# Minibinder design review: Cupin 2 domain-containing protein

The target was a bacterial Cupin 2 domain-containing protein.

Target sequence: MADWINLFSEIPADLSEELFQTLLNAPGLRIERIVSRGHVSPEGFWYDQETHESVLLLSGAARLTFEGEPPIDLVPGAFVNIPARQRHRVDWTDPTQPTVWLAIHYGAGVAPKL

Starting minibinder: GIKEKMKEKFPEAQEKIEKYQEALENIDEDGYNELIEYVFEFVALYAKFLLKNSGDDSEEMKELRDFFNELLMKMIQILKEIS

Predicted structure:
Amino acid sequence: MADWINLFSEIPADLSEELFQTLLNAPGLRIERIVSRGHVSPEGFWYDQETHESVLLLSGAARLTFEGEPPIDLVPGAFVNIPARQRHRVDWTDPTQPTVWLAIHYGAGVAPKL
Amino acid sequence: GIKEKMKEKFPEAQEKIEKYQEALENIDEDGYNELIEYVFEFVALYAKFLLKNSGDDSEEMKELRDFFNELLMKMIQILKEIS
Repeated sequence: MADWINLFSEIPADLSEELFQTLLNAPGLRIERIVSRGHVSPEGFWYDQETHESVLLLSGAARLTFEGEPPIDLVPGAFVNIPARQRHRVDWTDPTQPTVWLAIHYGAGVAPKL
Repeated sequence: GIKEKMKEKFPEAQEKIEKYQEALENIDEDGYNELIEYVFEFVALYAKFLLKNSGDDSEEMKELRDFFNELLMKMIQILKEIS
């Protein structure tokens, strides 16, 4: 049994690409750790996801923008629910330190009462 | 210890851990969804902890943060094993 006891461990010093690691993948539920450092959504790109996503920023800093809305600055403890089909992008992540996220993707019928 | 500090300072988080353990004892279709709900609730409490204790660099707060991480990862691993 793999025992992940710290979401801040095993972060490569070289983060030339954003790191995505699946922690759980089951029907209707996917949980992943994401590690960014200066990475942003490509120019002109908007996420448009079939499933809901709740994302927690664990450390670092980022800027998230919903289409048609002003950007939101995220700090550790920011916990944002992104409904399915709500277009969004990451405009900035702190280039001076890793930003660690926990992302929970969930479908209909898995409905947290947030 | 750290377990006692968690119970004392964050009884809501301790309650969710206990509910999670109770749900594990009665696994069926509804029990699995209940476990997922408790994970979401625990994540929300962890988020609140992080916001509330921003800038507190004490060893106690670092230990509490690491304990939140440890518990969350154990909850996720259990879901992975039964899914």

Every structure and binding effect described here was computed rather than measured.

## E37Q, Y46F and S54R

The candidate combining E37Q, Y46F and S54R scored above the starting design and became the reference, carrying all three swaps forward. On binder helix 3, E37 had only grazed target A111, whereas Q37 lay against P112 and K113 and hydrogen-bonded to the K113 backbone. F46, lacking the tyrosine hydroxyl, kept target L58 and added F8, both hydrophobic partners. In the binder's loop, R54 reached target V75 and P76, where serine had made no lasting contact. This candidate alone could not show which swap mattered.

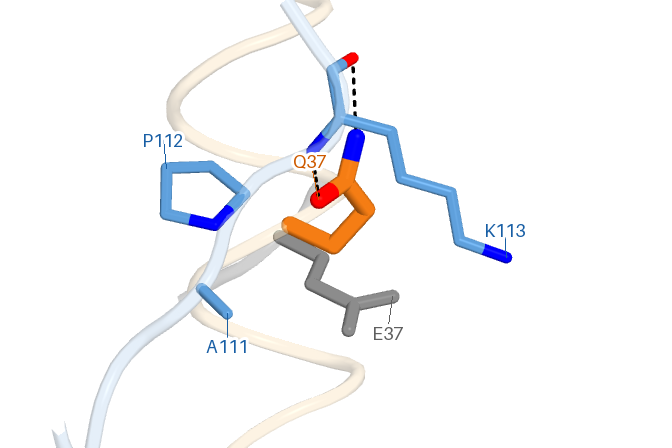
E37Q beside target A111, P112 and K113, with the old side chain gray, the new one orange and target residues blue. Here and below, any dashes link polar atoms that lie close in one sampled model; the text goes by what most predictions agree on, which may be fewer bonds.

## V43S, A47Y and R65I

Together, V43S, A47Y and R65I ranked far worse than the reference. Binder V43 and A47 had covered a hydrophobic patch around target L56 and F79, while R65, on helix 4, had touched target F8. The candidate could not be placed reliably. Serine may have been too polar for the patch, or tyrosine too large for the space beside target G77.

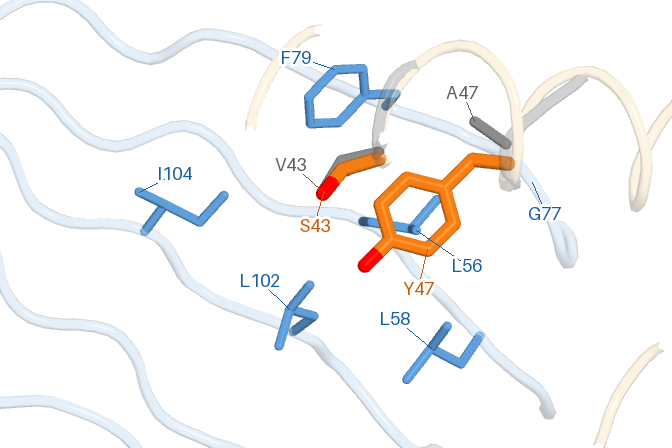
A47Y and V43S overlaid on the reference pose, near target L56, G77, F79 and L102.

## A44G, R54E and L72Y

A44G, R54E and L72Y were predicted to weaken binding greatly, and gave no dependable complex. Binder A44 had rested on target F79, R54 had met target V75 and P76, and L72 had only brushed target L7 and L102. Glycine may have loosened helix 3, and tyrosine may have crowded helix 4; the loop's charge reversal could not be judged separately.

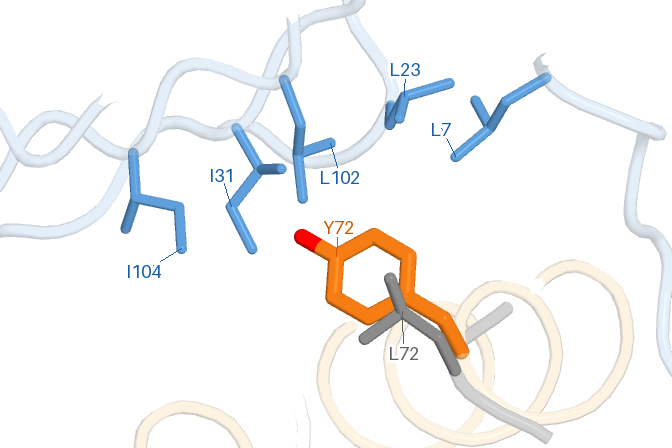
L72Y overlaid on the reference pose, near target L7, L23, I31 and L102.

## Q37I, F40L and L72M

The candidate with Q37I, F40L and L72M scored far below the reference. Its position on the target was uncertain. Binder F40 had sat among target I104, Y106, P112 and L114, a site that leucine plausibly filled less well than an aromatic ring. Isoleucine also lacked the hydrogen-bonding amide of binder Q37, and the effect of methionine was unresolved.

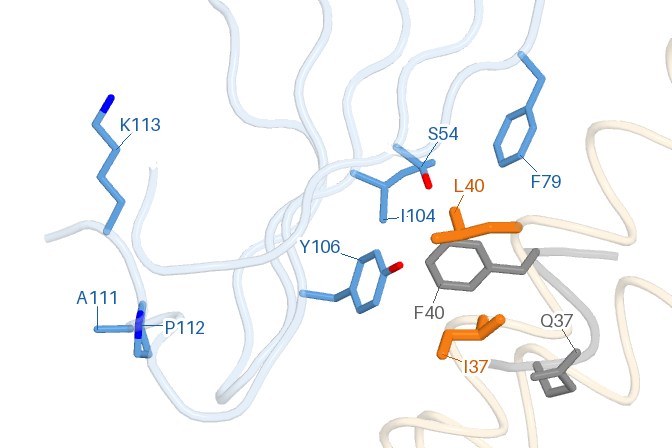
F40L and Q37I with target I104, Y106, P112 and K113.

## A47G, L72N and I76R

A47G, L72N and I76R ranked far worse, with no trustworthy binding geometry. On helix 4, binder I76 had engaged target L23 and I31, unlikely partners for a charged arginine. Glycine removed the methyl group facing target L56, G77 and F79, and asparagine made binder position 72 polar. Any of these losses of hydrophobic surface could have contributed.

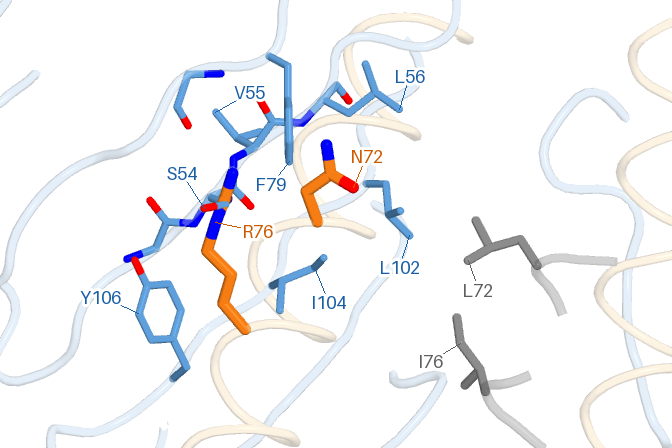
I76R and L72N overlaid on the reference pose, with target L56, F79, L102 and I104.

## L51V, I76L and L79E

A large weakening of binding was predicted for L51V, I76L and L79E. Binder V51 settled against target G77, which leucine had only skimmed. At binder position 76, leucine kept target L23 but lost I31. Binder E79 still met target L24, now presenting a charged side chain to a hydrophobic one. The helix 4 swaps seemed the likelier causes, though neither was isolated.

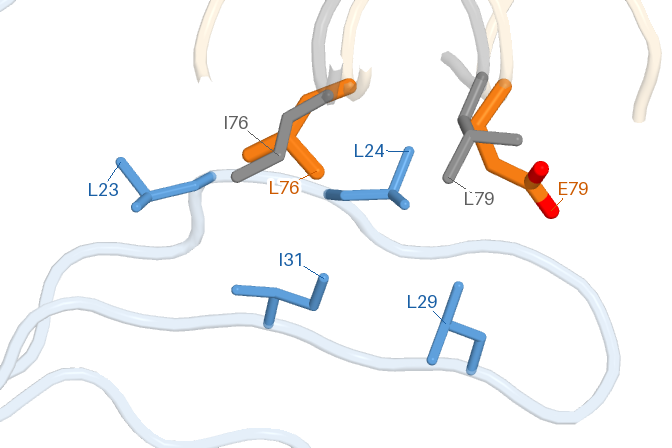
I76L and L79E beside target L23, L24, L29 and I31.

## Q37K, L51F and M73I

With Q37K, L51F and M73I, the candidate scored about level with the reference, which was kept. Binder K37 lost the glutamine's contacts with target P112 and K113, while F51 lay more closely on target V75 and G77. Binder I73 retained target W4, I5 and L7 but gave up L23. Either gains offset losses, or the lost contacts mattered little.

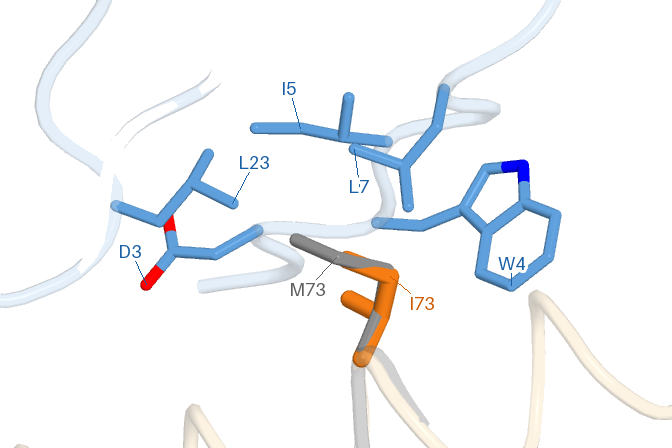
M73I among target W4, I5, L7 and L23.

## N33D, Q37E and R54S

N33D, Q37E and R54S left the ranking essentially unchanged and were not adopted. Binder position 33 only grazed target G109 with either side chain. The other swaps restored starting residues, giving up the hydrogen bond to target K113 and the loop's contacts with target V75 and P76. This pointed to Y46F as the main source of the first gain, although N33D could have compensated.

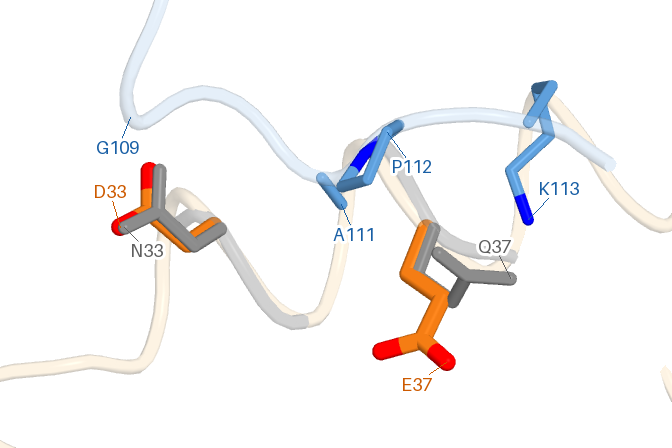
Q37E and N33D near target G109, A111, P112 and K113.

## L50F, M73F and I76K

The combination of L50F, M73F and I76K scored far below the reference and yielded no reliable placement. Binder L50 had fitted against target L56, L58 and G77, and M73 against target W4, I5, L7 and L23. Rigid rings may have overfilled those sites. Lysine, like arginine earlier, also introduced charge where binder I76 had met target L23 and I31.

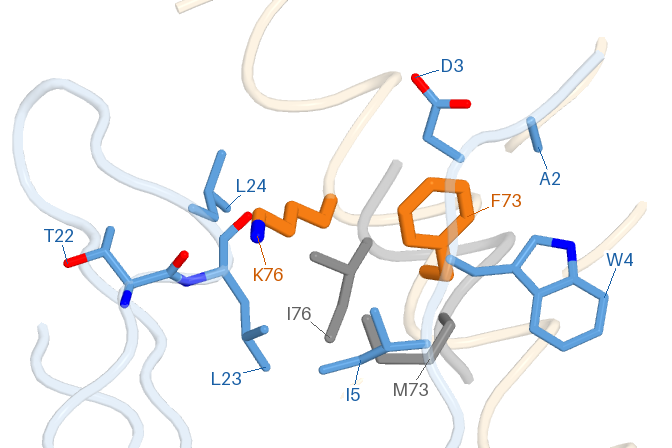
I76K and M73F overlaid on the reference pose, near target W4, I5, L23 and L24.

## Q37D, F40V and R54V

Q37D, F40V and R54V were predicted to weaken binding. Binder D37 formed a salt bridge with target K113, but V40 kept only target I104, losing Y106, P112 and L114. Binder V54 scarcely reached target P76. Since binder positions 37 and 54 had tolerated other swaps, the missing aromatic ring was the most plausible cause.

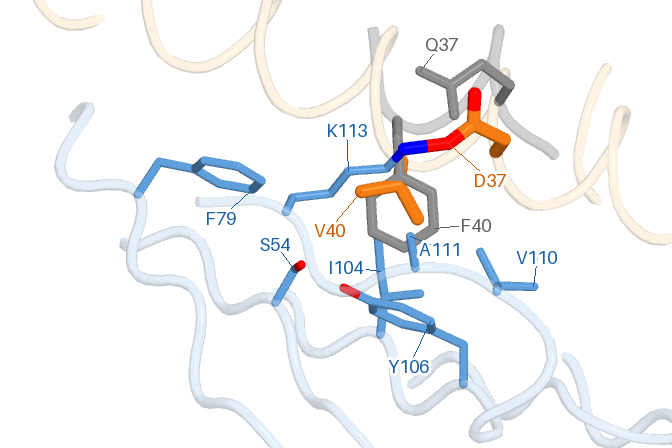
F40V and Q37D with target I104, Y106 and K113.

## A47D, N69G and M73Q

The candidate carrying A47D, N69G and M73Q ranked far worse. Binder D47 set a carboxylate against hydrophobic target L56 and lost G77 and F79. Binder N69 had hydrogen-bonded to the backbone of target I5 and L7, and both bonds vanished with glycine. Binder Q73 no longer reached target W4 or L23. Both helices lost interactions, so the cost may have been shared.

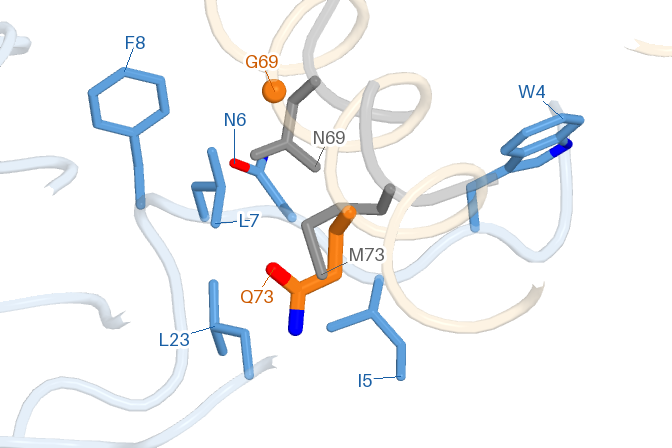
M73Q and N69G beside target W4, I5, N6, L7 and L23.

## F46N

On its own, F46N scored below the reference. The binder's ring had bridged target F8 and L58, whereas the small, polar asparagine only skimmed L56 and L58. The hydrogen bond from binder D66 to target N6 also disappeared. This single swap supported a preference for a large, nonpolar side chain here, consistent with the earlier inference about Y46F.

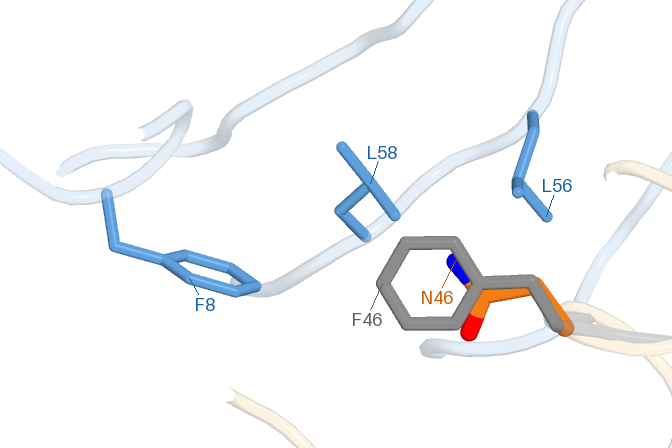
F46N beside target F8, L56 and L58.

## L50N, L79R and S83T

L50N, L79R and S83T were predicted to weaken binding sharply, leaving the geometry unresolved. Binder L50 had covered target L56, L58 and G77, and binder L79 had leaned on target L24. Making these leucines polar or charged probably mattered more than altering the binder's terminal S83, which had hardly touched target L24 and A26.

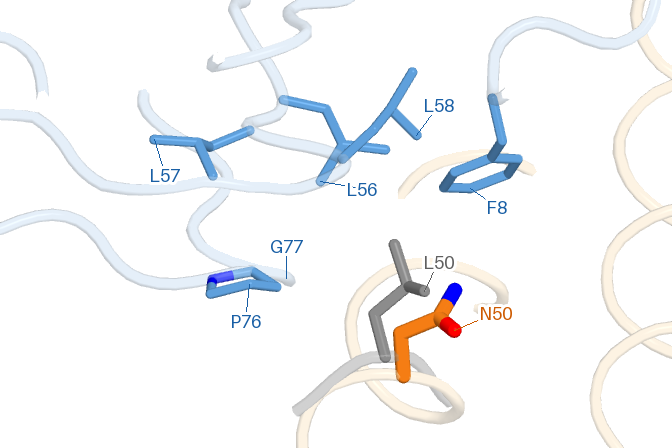
L50N overlaid on the reference pose, near target L56, L58 and G77.

## K80V

K80V ranked about the same as the reference and was not kept. Near the end of binder helix 4, lysine and valine both contacted target L24. That contact probably needed only some aliphatic surface, with little role for the charge.

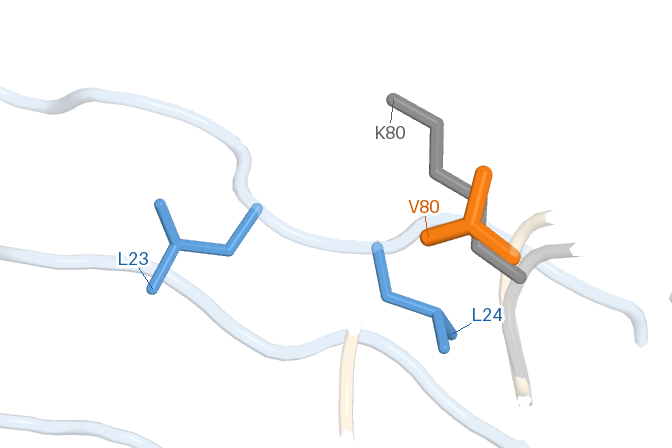
K80V next to target L23 and L24.

## L50I

Predicted binding hardly changed with L50I, so leucine stayed. Isoleucine kept target L58 and G77 and traded L56 for P76, while binder V43 lost target L56 and A47 lost target G77. An aliphatic residue of the same size appeared sufficient despite these shifts.

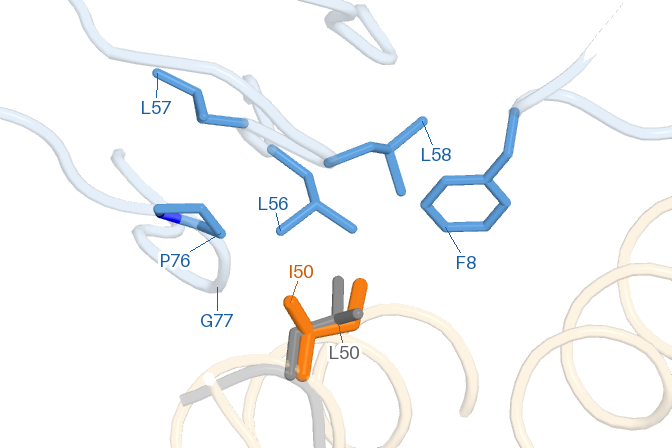
L50I among target L56, L58, P76 and G77.

## R54Q

R54Q scored on a par with the reference, which retained arginine. Glutamine held on to target V75 and lost P76. As with the earlier return to serine, this suggested that the binder's loop needed neither the charge nor the full reach of arginine.

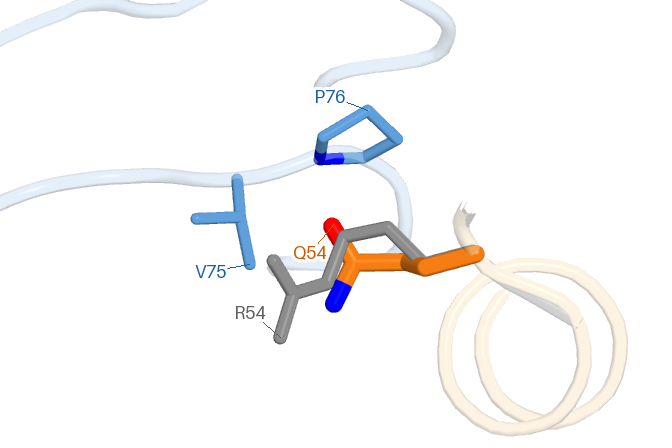
R54Q beside target V75 and P76.

## A44K

A44K was predicted to strengthen binding and became the new reference. Lysine preserved the contact between helix 3 and target F79, and added hydrogen bonds to the backbone of target K113 and L114. Its aliphatic stem probably stood in for alanine while its amino group secured the target's C-terminal tail. That apparently outweighed the packing lost by binder Q37, A47 and R54 against target K113, F79 and P76, respectively.

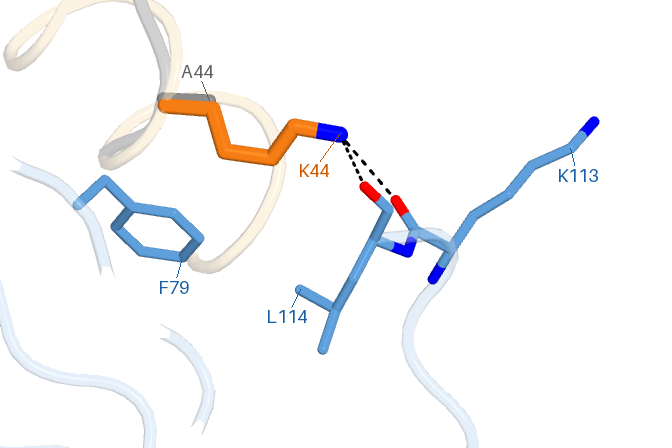
A44K with target F79, K113 and L114.

## Final design: E37Q, A44K, Y46F and S54R

The best design overall carried E37Q, A44K, Y46F and S54R. It ranked far better than the start, and its interface was predicted with confidence.

Final sequence: GIKEKMKEKFPEAQEKIEKYQEALENIDEDGYNELIQYVFEFVKLFAKFLLKNRGDDSEEMKELRDFFNELLMKMIQILKEIS

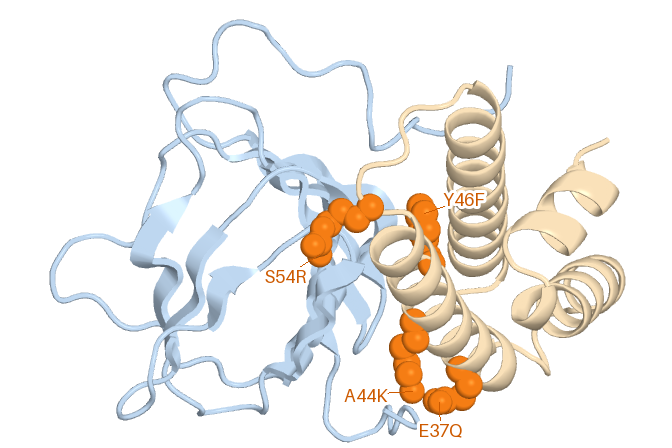
The whole final complex, with the target pale blue, the binder pale orange and side chains that differ from the start as orange spheres.

## What the predictions favored

The predictions favored two binder helices covering the target's hydrophobic strands, with hydrogen bonds to backbone near both target termini. On helix 3, single swaps gave the clearest evidence: phenylalanine at 46 against target F8 and L58, and lysine at 44 reaching past target F79 to K113 and L114. Leucine and isoleucine served similarly at binder position 50. Combined swaps suggested keeping the binder's aromatic F40 against target I104, Y106 and P112, and its small, nonpolar V43 and A47 over target L56.

On helix 4, where most evidence came from combined swaps, the favored binder residues were N69 for its bonds to the target backbone, methionine or possibly isoleucine at 73, and aliphatic I76 and L79 against target L23, L24 and I31. Binder positions 37, 54 and 80 appeared more permissive.

Candidates ranked far worse when they included polar or charged residues at binder positions 43, 47, 50, 72, 76 or 79, aromatic rings at 47, 50, 72 or 73, or glycine at 44, 47 or 69. None of these swaps was tested alone, but the predictions favored avoiding them.